User: The target is the anti-sigma factor antagonist from Polymorphospora rubra, or possibly one domain of it.

Target sequence: MTFSTFNDLASLDALTLTWVTVGDGRVVLSVTGEVDIATSGELDRTLANVLHRPSVHRIEVDLAGLRFLDASGILALLRGSDRARRRGCQLLLTNVTPGVRRVLQITGASSVLGLGDGR

Starting minibinder: SSEEIYDLVKKLFREIYKELKKGKDFKEVIDEKEEELKKKTKENEIFVRAVLKIFEKLKKNPDAVKELFRL

Folding the sequences together gives this model.
């Protein structure tokens, strides 16, 4: 690291969350990087914020950029799914990589989370 | 409250990780935390039922334990 020795690399979560409204009450939340104990709170808060918006009925959590997911990340997704269900909103995971899909399936989380088949 | 339940579940998973690092039997550790969750929450909560389903799968699958806790 030749240009910065600040704690900004340590304090920059390896997680980037962006979302856009794509019309008709649909949101795409793009997850890039790693979801772990240090970053899962940001995922939880972002899902809560999106669900707080009026007229949202569908959240597509795009996992194409997700490189790492541990237990804390699975719990944040399950929490988001529960929040969505309580509001009559569908939460789906899309573009799930083979490694993340395996973790979701082997733990049984895929039976609760709506998995898209990679659109 | 649902926030309190979420915090409890996160704590239980951290405790599972710590006990597994000590080499304790994963079925025993997960059984203990499953019982604690049941005592402290109502099973009719959808989030709690989802977590209990994960515990059931983990007790039957040592590879899932290794993957989820990165052991």
């Amino acid at each position: 690291m030749t240009f910065s020795t600040f704690n900004d690399l340590a304090s920059l979560d390896a997680l980037t969350l962006t979302w856009v409204t794509v019309g008709d009450g649909r949101v795409v939340l793009s997850v890039t990087g790693e979801v772990d104990i240090a970053t899962s709170g940001e995922l939880d808060r972002t899902l809560a914020n999106v669900l707080h918006r009026p007229s949202v009925h569908r959240i597509e959590v795009d996992l194409a950029g997700l490189r790492f997911l541990d237990a804390s990340g699975i719990l944040a997704l399950l929490r988001g799914s529960d929040r969505a269900r309580r509001r009559g909103c569908q939460l789906l995971l899309t573009n799930v990589t083979p490694g993340v899909r395996r973790v979701l399936q082997i733990t049984g989380a895929s039976s609760v989370l709506g998995l898209g088949d990679g659109r | 409250s649902s926030e309190e339940i979420y915090d409890l579940v996160k704590k239980l998973f951290r405790e599972i990780y710590k006990e597994l690092k000590k080499g304790k039997d994963f079925k025993e550790v997960i059984d203990e935390k499953e019982e604690e969750l049941k005592k402290k929450t109502k099973e009719n909560e959808i989030f709690v039922r989802a977590v209990l389903k994960i515990f059931e799968k983990l007790k039957k699958n040592p590879d899932a334990v290794k993957e989820l806790f990165r052991l």

Expert: All structures and outcomes here are computed, so "better" and "worse" refer to predictions and never to measured affinities.

User: What does the binder mutation E3L do?

Expert: The mutant is predicted to bind worse than the starting design. E3, in the first helix, forms salt bridges with the target's R79 and R83, whereas leucine only grazes R79. These arginines probably favor a negatively charged partner.

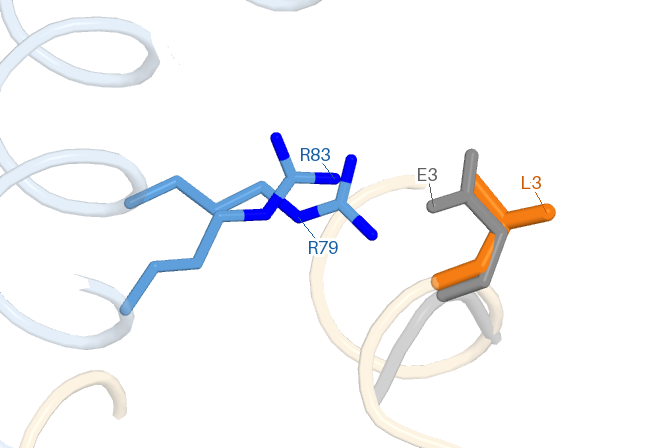
E3L beside target R79 and R83, with the old side chain in gray, the new one in orange and target residues in blue. The close-ups each come from a single predicted structure, whose polar contacts are dashed; the text goes by what most predictions agree on, which may be fewer bonds.

User: And L68V, in the fourth helix?

Expert: Predicted affinity is about the same, so the starting design remains the incumbent. L68 rests against target A71, I74 and T107. The shorter valine keeps A71 and makes a backbone hydrogen bond with it, while binder S2 loses its hydrogen bond to the target's R79 backbone. The gains and losses may offset each other.

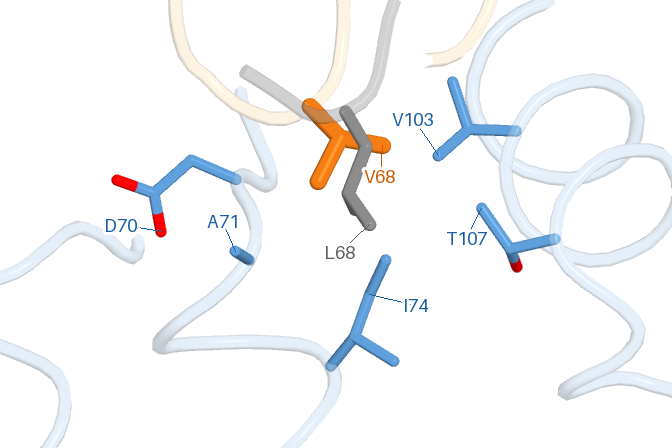
L68V with target D70, A71, I74, V103 and T107.

User: How does E45H fare?

Expert: It is a poorer predicted binder. This loop residue trades a salt bridge with target R86 for a hydrogen bond, and the binder's S2 bond is again missing. Histidine's bulky, mostly neutral ring may suit this arginine poorly.

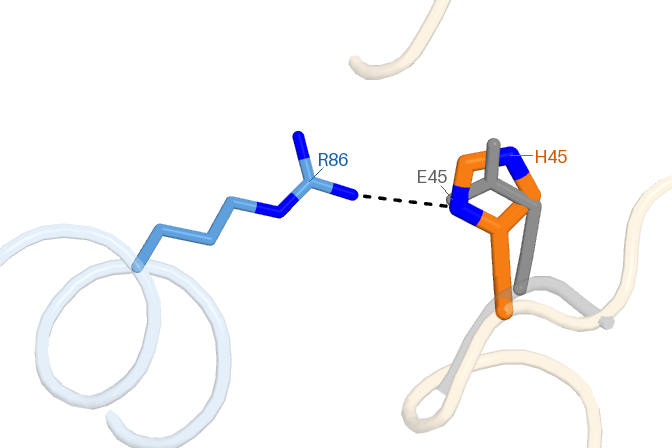
E45H with target R86.

User: What about E67A?

Expert: This mutant is predicted to bind better and becomes the incumbent. In the fourth helix, E67 lies against target R102 in a salt bridge, while alanine touches the nonpolar V103 instead. Binder R14 also gains contact with target I37, although the S2 bond and E3's bridge to target R83 disappear. A small side chain may let this helix settle more comfortably.

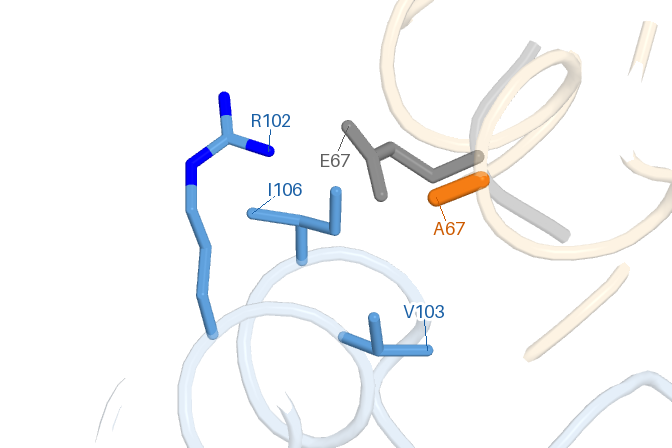
E67A with target R102, V103 and I106.

User: With A67 in place, what does I54L do?

Expert: Predicted affinity is lower. I54, in the third helix, lightly touches target I74, L78, T107 and A109. Leucine leans on T107 alone, and binder R70 loses its hydrogen bond to the backbone of target L69. Both side chains are equally large, so the branching pattern probably matters.

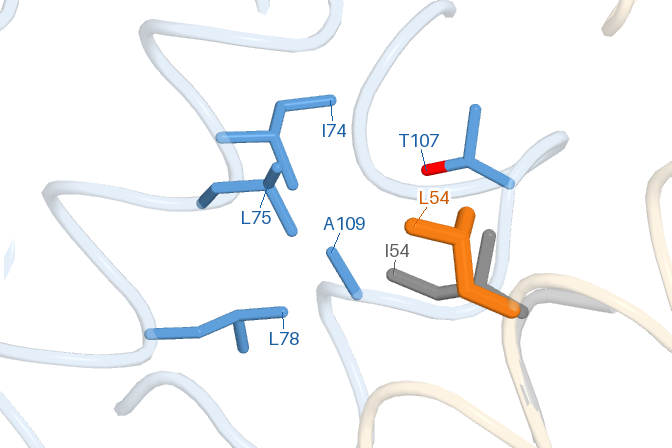
I54L with target I74, L75, L78, T107 and A109.

User: And D63E?

Expert: Predicted binding is essentially unchanged, and the incumbent stays. D63, in the fourth helix, only brushes target R102 and I106. The longer glutamate forms a salt bridge with R102, but that pairing appears to be worth little.

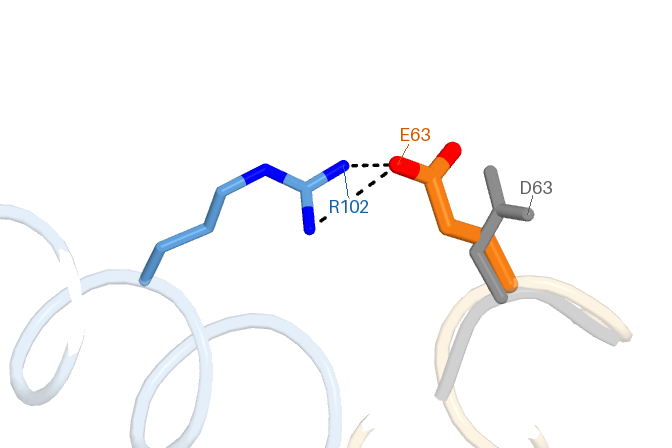
D63E with target R102.

User: What happens with E45D?

Expert: It is about as good a predicted binder as the incumbent, which is kept. The shorter aspartate loses the bridge to target R86 and finds no lasting partner. The bridge therefore looks dispensable, and histidine's earlier cost may reflect its shape or the loss of negative charge.

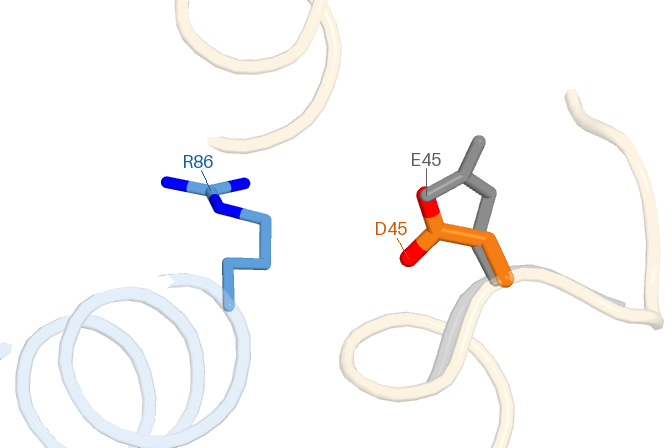
E45D with target R86.

User: How about V51F, in the third helix?

Expert: The mutant is predicted to bind much worse. Valine hardly reaches target L75, whereas phenylalanine presses against L75 and L78. Binder S2, E3 and K10 gain contacts, but Y6, E45 and R70 lose theirs with target D44, R86 and L69, respectively. Such scattered changes suggest that the large ring shifts the binder out of its preferred fit.

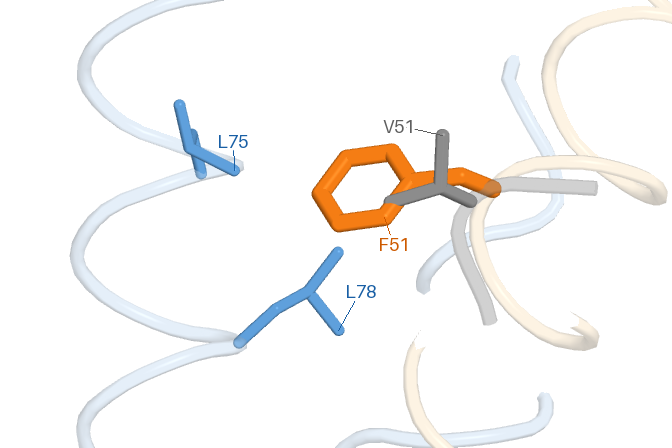
V51F with target L75 and L78.

User: What if I46P, K53E and I54L come together?

Expert: Predicted affinity is far lower. All three lie in the third helix. Proline keeps isoleucine's contact with target R85, and position 53 trades faint contacts with target T107 and S111 for a faint one with V112. L54 again leans on T107, and the binder's R70 hydrogen bond is again lost. I54L is unfavorable alone and may contribute, but the larger drop cannot be assigned to one mutation.

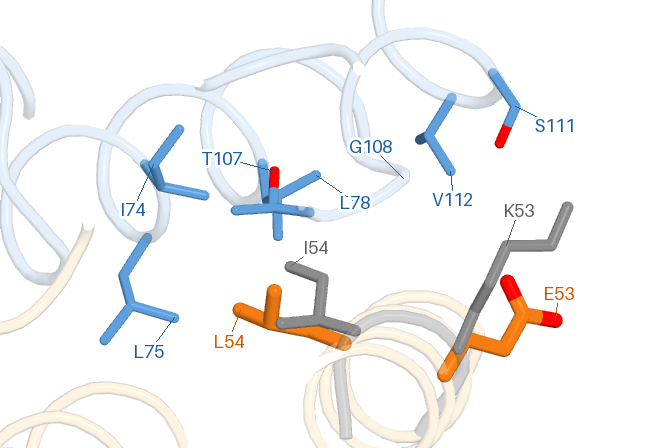
I54L and K53E with target I74, L75, L78, T107, G108, S111 and V112.

User: And D7N, Y17K and I46P together?

Expert: This is a better predicted binder, and all three mutations enter the incumbent. Positions 7 and 17, in the first helix, have no persistent target contact before or after. P46 still meets target R85, and binder F69 gains contact with target A71. Proline often fits well at the start of a helix, as here, but the contacts do not reveal which mutation helps.

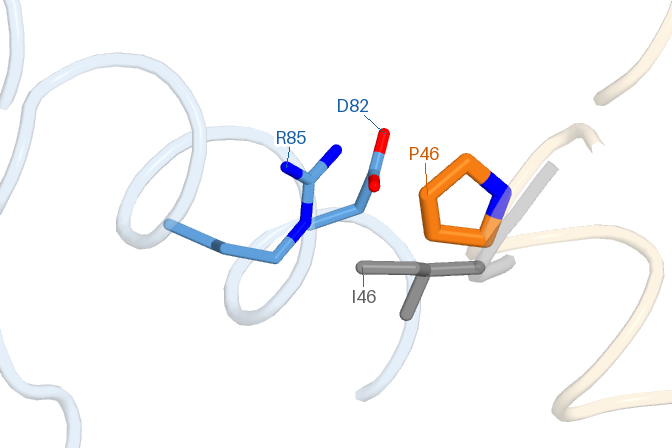
I46P with target D82 and R85.

User: From there, what do Y6K, F47Y and R70K do?

Expert: The mutant is predicted to bind far worse. Y6 spans target D44, L75, A76 and R79. Lysine keeps only R79 of these and bridges to D82, but brings positive charge near target R83 and R86. Y47 retains phenylalanine's contacts with target L78, R79 and D82. K70 preserves arginine's contacts with target F68 and the L69 backbone, and adds D70. Lost aromatic packing and repulsion at position 6 are plausible causes, though Y6K is not tested alone.

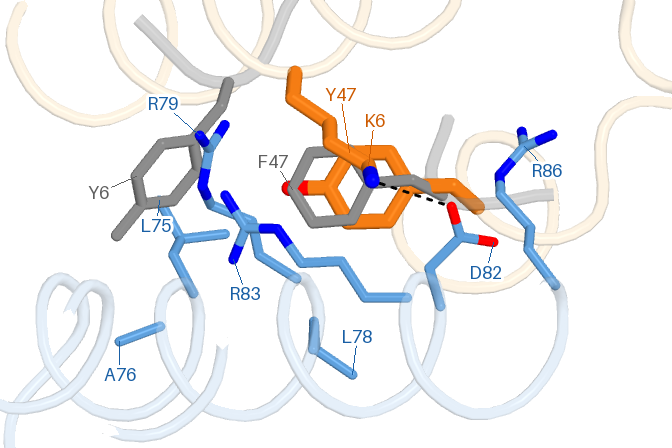
Y6K and F47Y with target L75, A76, L78, R79, D82, R83 and R86.

User: What about K53N?

Expert: Predicted affinity hardly moves, so the incumbent stands. K53 has no stable target partner in this design, while asparagine hydrogen-bonds to the backbone of target G108. The new bond may merely replace one to water.

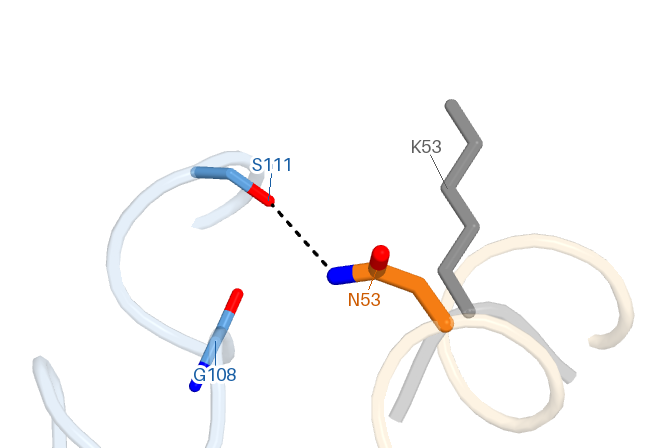
K53N with target G108 and S111.

User: How do P46S, D63G and F69L fare together?

Expert: They make a much poorer predicted binder. Serine swaps proline's contact with target R85 for a hydrogen bond to D82, glycine loses a light touch on target I106, and leucine only skims target A71, where phenylalanine rests. Binder F47 and A50 gain contacts with target L75 and L78, but the R70 hydrogen bond goes. Weaker packing or a glycine-loosened fourth helix could be responsible.

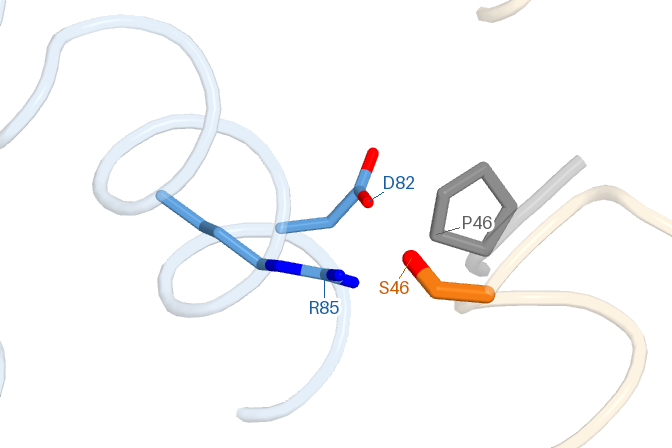
P46S with target D82 and R85.

User: And Y6L, N61H and A64I?

Expert: Predicted affinity is far lower, and the mutant cannot be placed reliably on the target, so its contacts are unknown. In the incumbent, Y6 covers the patch around target L75, the loop residue N61 grazes target I106, and A64 nestles against I106 and T107. Losing the ring at 6 or crowding position 64 might disrupt the fit, but the effects cannot be separated.

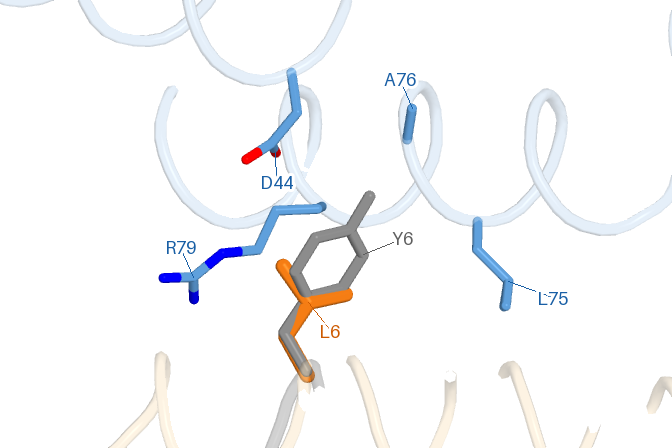
Y6L with target D44, L75, A76 and R79.

User: What does K18E do?

Expert: The mutant is predicted to bind about as well, and the incumbent is retained. Neither side chain at this first-helix position stays in contact with the target, which probably explains why reversing the charge matters so little.

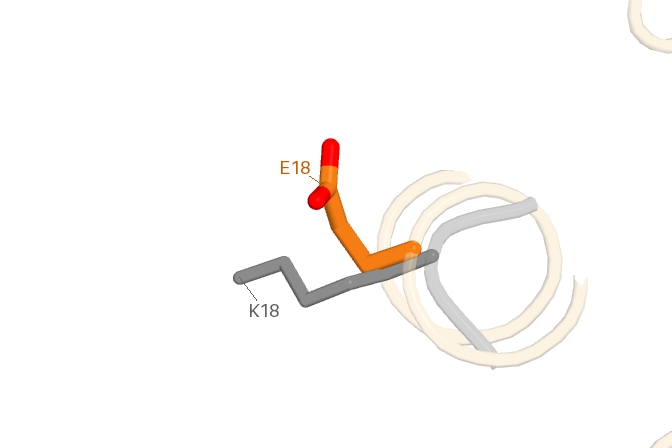
K18E, with no target residue close enough to be drawn.

User: What about F13L, K57T and N61F?

Expert: The combination is predicted to bind much worse. L13 keeps phenylalanine's partners, target A71 and L75, with a smaller side chain. T57 keeps target T107 but loses G108, and F61 gives up asparagine's light contact with I106. Binder K10 and F47 gain target L75 and I54 gains A109, while Y6 loses A76. The shorter side chains may fill the interface less well, but no single cause is isolated.

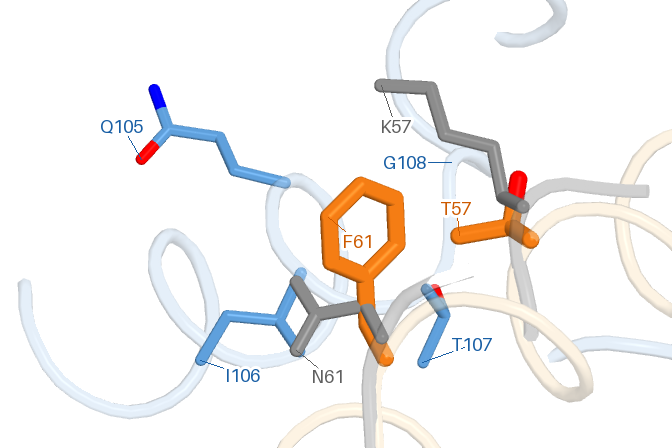
K57T and N61F with target Q105, I106, T107 and G108.

User: Which design is best overall, and what does this target want?

Expert: The best predicted binder carries D7N, Y17K, I46P and E67A. It is predicted to bind better than the starting design, with a confidently modelled interface.

Final sequence: SSEEIYNLVKKLFREIKKELKKGKDFKEVIDEKEEELKKKTKENEPFVRAVLKIFEKLKKNPDAVKALFRL

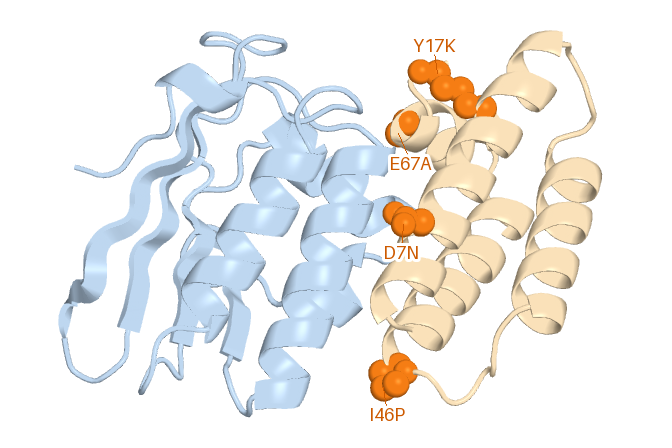
The final complex, with the target in pale blue, the binder in pale orange and side chains that differ from the start as orange spheres.

The predictions favor nonpolar coverage of the target helix bearing A71, L75 and L78. Binder Y6, F13, F47 and F69 supply aromatic rings there, helped by V9 and L68, for which valine also serves. Replacing those rings accompanies large predicted losses, though always alongside other mutations. Binder A50, K57 and A64 cover the stretch from target I106 to V112, P46 meets target R85, and R70 holds the loop at target F68 and L69.

Single mutations favor glutamate at binder position 3 facing target R79, an acidic residue at 45, isoleucine at 54 and a small alanine at 67. Extra polar contacts at 53 or 63 bring no clear predicted gain. The predictions argue against a bulky ring at 51 and, less certainly, against enlarging A64 or placing positive charge at 6, near the target's arginines.